The target was a steroid Delta-isomerase from Actinomycetes. The site addressed by the 85-residue minibinder spanned a helix, several strands and the neighboring loops, with a nonpolar center and charged residues around its rim.

Target sequence: MAPSRESIQNTIESYVKSVASGTVDDVLALYAPGATVEDPVGTDLRTTEESIRALYGIVEPLEQTVELGIVRIAADTAAFNFTLTTHRGERKIDLSIIDVMTFDDDAKITSMRAIWDRTDMVTR

Starting binder sequence: GKFTKEDLETLRELLERLKEALEEGNREKAEEAARKIREVLKRRDYRLARMFANYEQSSFDNLEFLLAVMEMHVSAEEEELAAEQ

Modelled complex:
Amino acid sequence: MAPSRESIQNTIESYVKSVASGTVDDVLALYAPGATVEDPVGTDLRTTEESIRALYGIVEPLEQTVELGIVRIAADTAAFNFTLTTHRGERKIDLSIIDVMTFDDDAKITSMRAIWDRTDMVTR
Amino acid sequence: GKFTKEDLETLRELLERLKEALEEGNREKAEEAARKIREVLKRRDYRLARMFANYEQSSFDNLEFLLAVMEMHVSAEEEELAAEQ
């Protein structure tokens, strides 16, 4: 059975919160075993837990806030926008991302593709 | 701040090398610069050094993000040092 729209929405909200202010373990708990990550799209596919942990380890020590934008959900798939802001005092870097995710029946992430490049970064 | 003037000068040079490597598409040069940045950070700010813990597994886009973050931090540290005259 496909997961409910509500459960997918909840996973997405937990995901962006965990990326911004959670631990690597918090993020990994949202993933299904054997999930894949392509971040950004066009780079090597991450197919192991170790490689996925390495990705999220980059941002874990940073002071970040997040704003979730538009979310679209159909069947077992979602696409959504969020903006991750990295802070150092009054200095800020915004990174605007669109993710495409698929989910299993428990609304665990089975694949994640993050669409962004350096032109989506804004220093302010 | 946690950084001396010499540290900040070293970091600026290494960040320029990383930027050049990314512009050239030179993975080996980028990893060498990232490794050396991590070495400086480990001596001065262990928390910040963690960003570079897995630089060998980072895409060029990830390294561009790290470059931007480091430029932001170095600029802030330079302002703090100048204010301490």

All structures and outcomes described here came from a structure prediction model rather than from measurement, and real binding may differ.

In the starting design, binder helix 3 lay against target Pro61 and Leu62, and the following loop passed target Thr43, Arg46 and Ala54. Binder helix 4 ran from target Pro40 and Trp116, across Ile58, to Arg88 and Arg91. Each candidate was made from and compared with the parent, meaning the best design up to that point.

Candidate 1, Arg50Leu, underperformed the parent in silico by a wide margin. Binder Arg50, in helix 3, had rested against target Pro61, and with leucine the binder could no longer be placed reliably. Leucine keeps nonpolar surface but gives up arginine's reach and positive charge, which may have mattered with target Glu60 nearby.

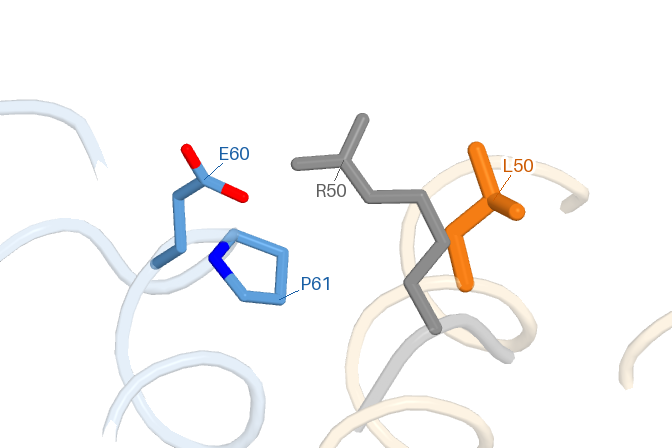
Arg50Leu is overlaid on the parent's pose near target Glu60 and Pro61, with the old side chain gray, the new one orange and target residues blue. Only one of the repeated predictions is pictured each time, with dashes for its possible hydrogen bonds; only those that persist from model to model count as bonds in the text.

Candidate 2 combined Arg50Lys/Ser75Tyr, and the modelled interface deteriorated sharply. Binder Ser75, in helix 4, had only grazed target Arg91, while Arg50 lay on target Pro61. The variant had no dependable placement. Lysine may have been a poor substitute for arginine despite its matching charge, or tyrosine may have been too bulky, but the two effects could not be separated.

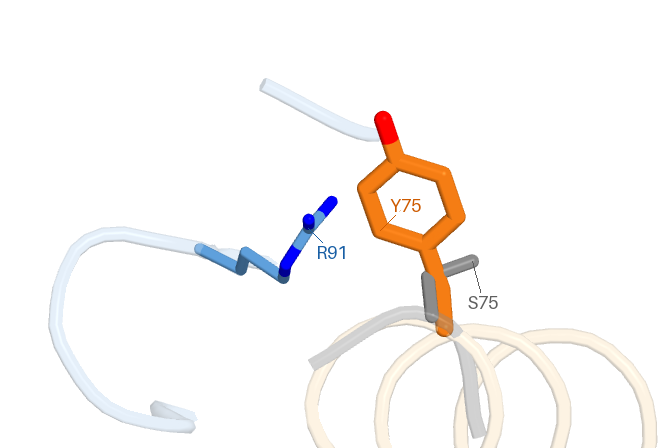
Ser75Tyr is shown beside target Arg91, with the variant laid onto the parent's pose.

With Ala76Leu, candidate 3 greatly underperformed in silico. The small methyl group of binder Ala76, in helix 4, had sat against target Arg88, and the leucine variant yielded no well-defined complex. Binder Met72, His73, Glu77 and Glu80 also gathered around that arginine, so a larger, branched side chain probably crowded the arrangement.

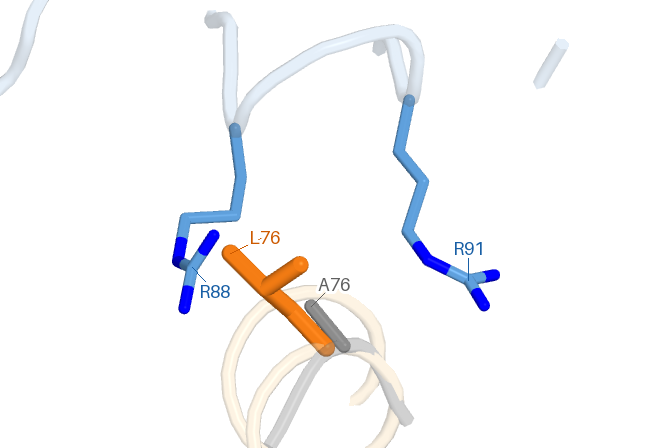
Ala76Leu is overlaid on the parent's pose with target Arg88 and Arg91.

Candidate 4 carried Arg50Lys/Ser75Pro, and its modelled interface deteriorated severely. The binder's position became uncertain, so neither the contact with target Pro61 nor the light touch on Arg91 could be followed. Proline lacks a backbone amide hydrogen and could have distorted helix 4 this far along its length. However, Arg50Lys was shared with candidate 2 and might have contributed to both results.

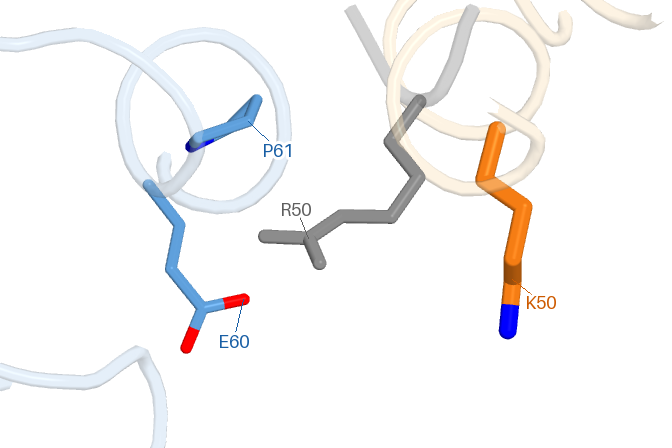
Arg50Lys appears near target Glu60 and Pro61, superimposed on the parent's pose.

Glu79Lys, candidate 5, underperformed heavily in silico. Binder Glu79, late in helix 4, had formed a salt bridge with target Arg91, and after the change no trustworthy pose emerged. The charge reversal likely replaced attraction with repulsion at a rim made positive by target Arg88 and Arg91.

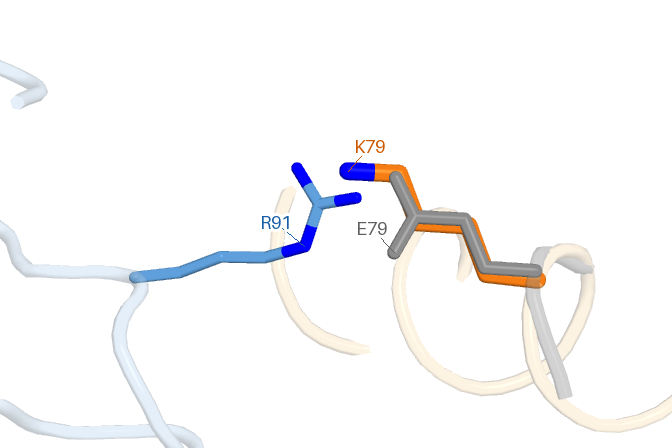
Glu79Lys is laid onto the parent's pose next to target Arg91.

In candidate 6, Phe65Ile, the modelled interface deteriorated drastically. Binder Phe65 had projected from helix 4 into the nonpolar center, contacting target Ile58, Leu62, Leu95 and Met121. With isoleucine, the prediction did not settle on a complex. Hydrophobicity alone was apparently insufficient, perhaps because a shorter, branched side chain could not span the space covered by the aromatic ring.

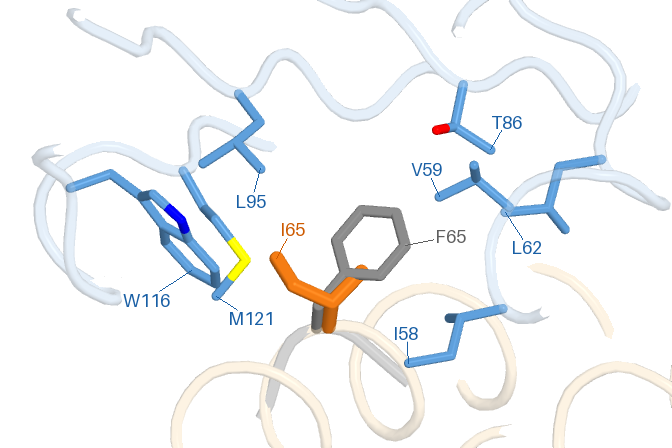
Phe65Ile is overlaid on the parent's pose among target Ile58, Val59, Leu62, Thr86, Leu95, Trp116 and Met121.

Candidate 7, Asn54Leu/Glu79Tyr, strongly underperformed in silico, leaving the starting design as the parent. Binder Asn54, in the loop, had touched target Ala54, and Glu79 had paired with target Arg91. The variant could not be positioned with confidence. Losing the negative charge at position 79 would fit candidate 5 as well, although the loop change may have shared the cost.

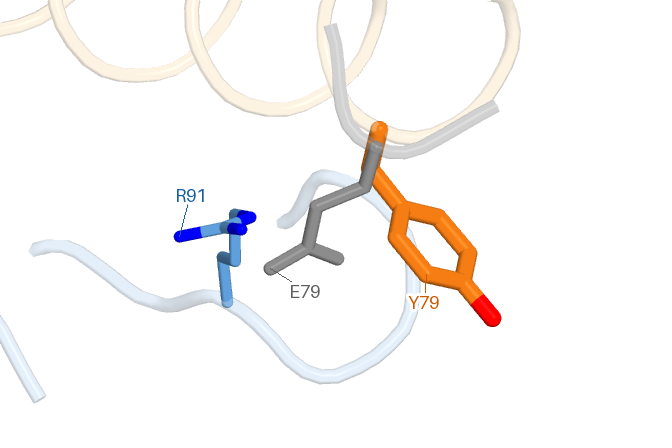
Glu79Tyr is superimposed on the parent's pose beside target Arg91.

Candidate 8 introduced Gln57Met/Asp61Pro, and the modelled interface improved. Binder Gln57, in the loop, had made a backbone hydrogen bond to target Arg46 and touched Ala54, whereas Met57 had no consistent partner in this model. At the start of helix 4, binder Pro61 kept the aspartate's contacts with target Pro40 and Trp116 and added Thr43. Proline is often comfortable in the first turn of a helix, and its ring plausibly suited this largely nonpolar patch, though this comparison could not divide the credit. Both changes were carried forward.

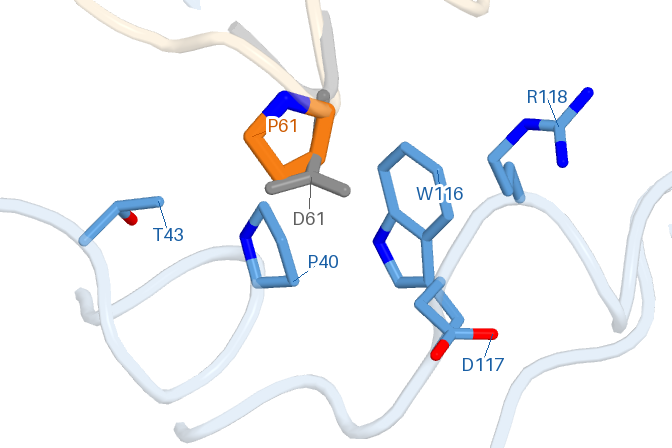
Asp61Pro is shown with target Pro40, Thr43, Trp116, Asp117 and Arg118.

Candidate 9, Pro61Glu, underperformed the new parent in silico by a large margin. Binder Pro61 had nestled against target Pro40, Thr43 and Trp116, and glutamate left the complex poorly defined. Because Met57 was retained, the result showed that position 61 itself mattered, probably through the compact, rigid ring that a flexible, charged side chain could not imitate.

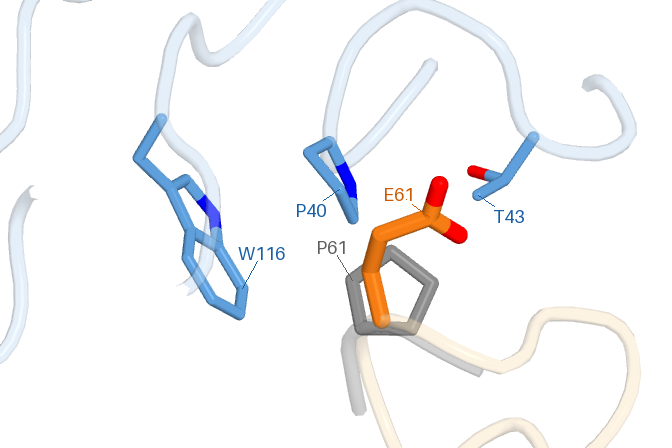
Pro61Glu is laid onto the parent's pose near target Pro40, Thr43 and Trp116.

With Ala76Asp in candidate 10, the modelled interface deteriorated. Binder Asp76 still lay against target Arg88 and gained a salt bridge to it, but binder Glu80 lost its own bridge to that arginine. Binder Phe65 also lost contact with target Leu95, as did binder Met72 with target Thr86. The new pair seemed to compete with an existing one and disturb the packing of helix 4. As with leucine, something larger than alanine appeared to fit less well.

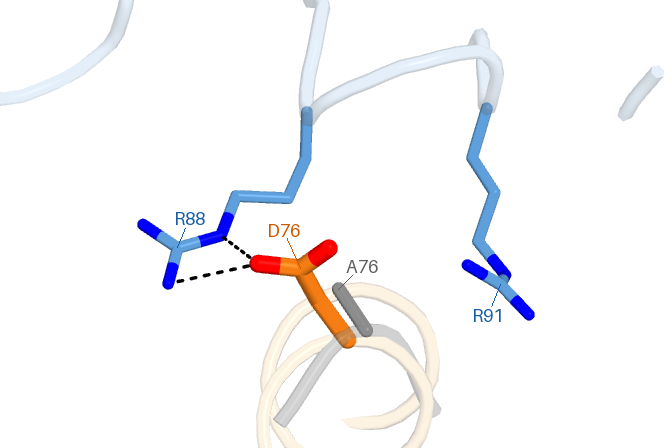
Ala76Asp is shown with target Arg88 and Arg91.

Candidate 11 paired Ala68Trp/Ala76Asp and greatly underperformed in silico. Binder Ala68, in helix 4, had rested on target Met121, and Ala76 on target Arg88, but the variant had no reliable placement. Since Ala76Asp alone had kept a pose and cost less, the further decline pointed to the tryptophan, which probably lacked room against the target strand.

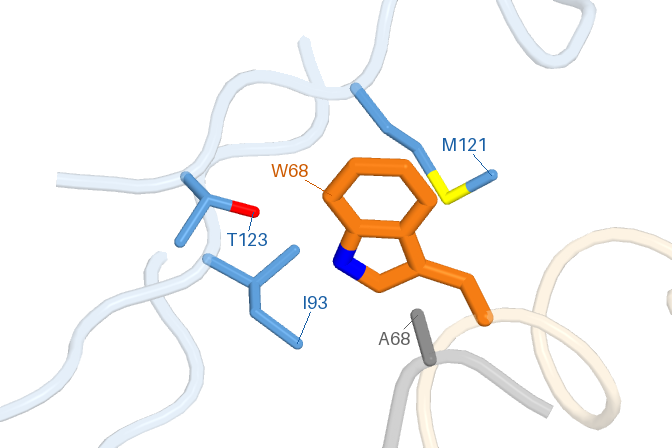
Ala68Trp is shown with target Ile93, Met121 and Thr123.

For candidate 12, Met70Leu/Ala76Asp, the modelled interface deteriorated. Neither methionine nor leucine at binder position 70, in helix 4, engaged the target steadily. Asp76 again bridged to target Arg88, while the binder again lost the Glu80 bridge and the Phe65 contact with target Leu95. Binder Arg50 regained contact with target Pro61, but the pattern otherwise resembled Ala76Asp alone, with no evident rescue by Leu70.

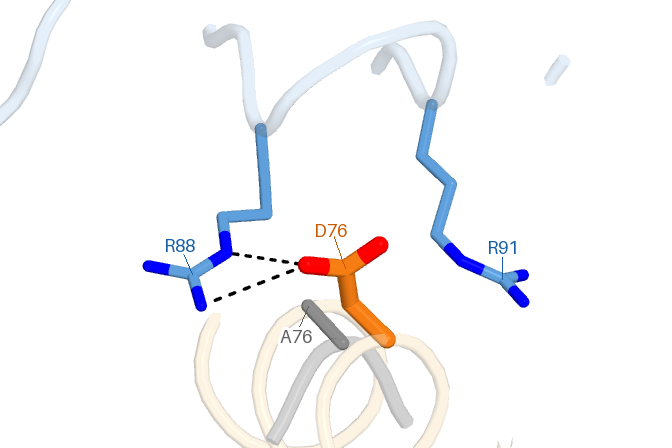
Ala76Asp in candidate 12 is drawn beside target Arg88 and Arg91.

Candidate 13, Tyr46Pro, outperformed the parent in silico and replaced it. Binder position 46, in helix 3, made no lasting target contact before or after. Elsewhere, binder Arg50 exchanged a salt bridge with target Glu60 for contact with target Pro61, and binder Glu64 lost its bridge to target Arg118. These contacts did not explain the gain, although an effect on local backbone shape was possible.

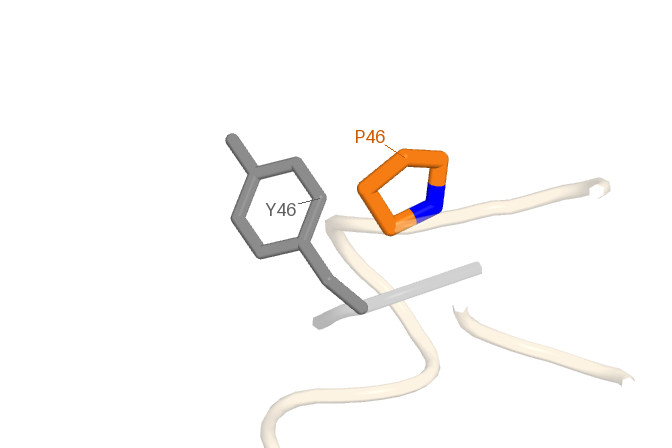
Tyr46Pro is shown with no target residue close enough to be drawn.

Leu66Met followed in candidate 14, and the modelled interface improved. Binder position 66, in helix 4, contacted target Ile58 with either side chain. In addition, binder Met51 now reached target Ile58, binder Met72 reached target His87, and binder Arg50 recovered its bridge to target Glu60. The flexible, unbranched methionine may have let the helices settle more closely while keeping the contact nonpolar. This candidate became the parent.

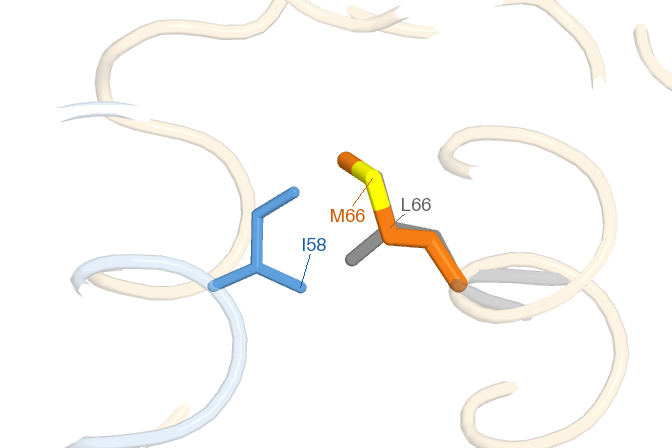
Leu66Met is shown against target Ile58.

Candidate 15, Glu64Trp, roughly matched the parent in silico and was not retained. Binder Glu64, in helix 4, had by then only brushed target Arg118 and Met121, whereas tryptophan lay against Arg118. Aromatic rings can interact favorably with arginine, but this contact brought no clear benefit, suggesting a tolerant position at the edge of the interface.

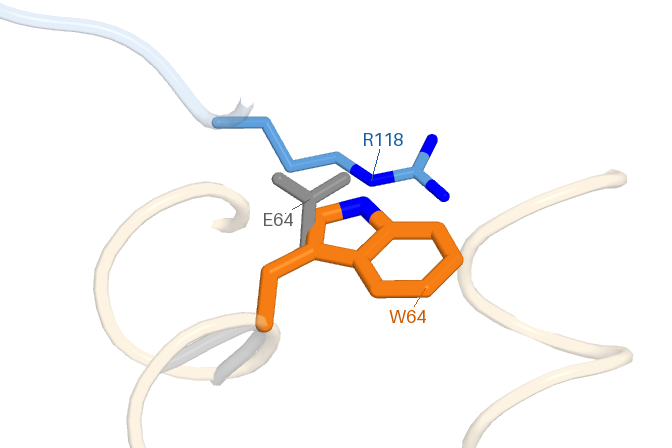
Glu64Trp is shown next to target Arg118.

In candidate 16, Pro61Asp, the modelled interface deteriorated sharply. The binder adopted a different pose. In place of proline's contacts with target Pro40, Thr43 and Trp116, the aspartate formed a salt bridge with target Arg118, touched Val122, and hydrogen-bonded to Thr123, including its backbone. Aspartate had been compatible with the original pose in the starting design, so its effect apparently depended on the other changes. Like candidate 9, this result supported proline over an acidic residue here.

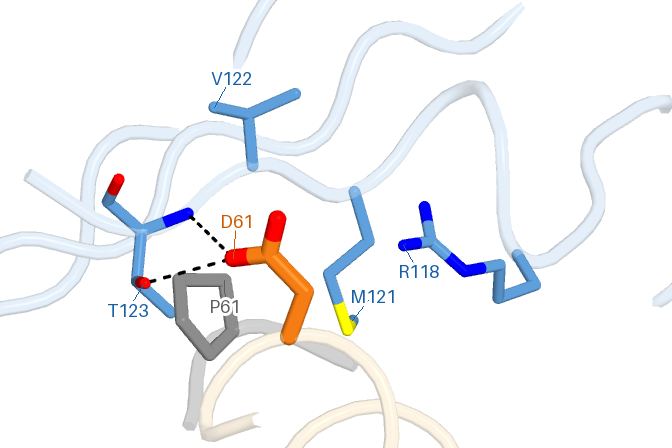
Pro61Asp is shown with target Arg118, Met121, Val122 and Thr123, with the parent binder laid onto the new pose.

The best design overall was candidate 14, carrying Tyr46Pro/Gln57Met/Asp61Pro/Leu66Met. It far outperformed the starting design in silico and had a confidently predicted interface, in which binder Met57 made a backbone hydrogen bond to target Arg46 and touched Glu50 and Ala54.

Final binder sequence: GKFTKEDLETLRELLERLKEALEEGNREKAEEAARKIREVLKRRDPRLARMFANYEMSSFPNLEFMLAVMEMHVSAEEEELAAEQ

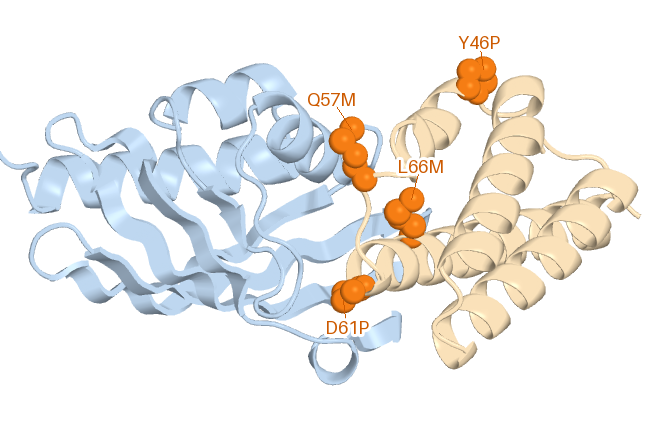
The whole final complex is shown with the target pale blue, the binder pale orange and the side chains that differ from the start as orange spheres.

Taken together, the predictions favored a binder helix with well-fitted nonpolar side chains over the center of the site: proline at position 61 against target Pro40, Thr43 and Trp116, phenylalanine at 65 against target Ile58, Val59, Leu62 and Met121, and methionine at 66 on target Ile58. Binder Met72 contacted the target strands broadly, although it was never varied. Small alanine was preferred at binder position 76 and probably at 68. At the rim, the favored design matched charges, with binder Arg50 facing target Glu60, binder Glu79 facing target Arg91, and the untested binder Glu77 and Glu80 facing target Arg88. Proline at binder position 46 helped without steady contact, and position 64 accepted either glutamate or tryptophan. The predictions argued against added bulk at the closely packed alanines, aspartate at 76, acidic residues at 61, isoleucine at 65, and loss of the complementary charges at 50 and 79.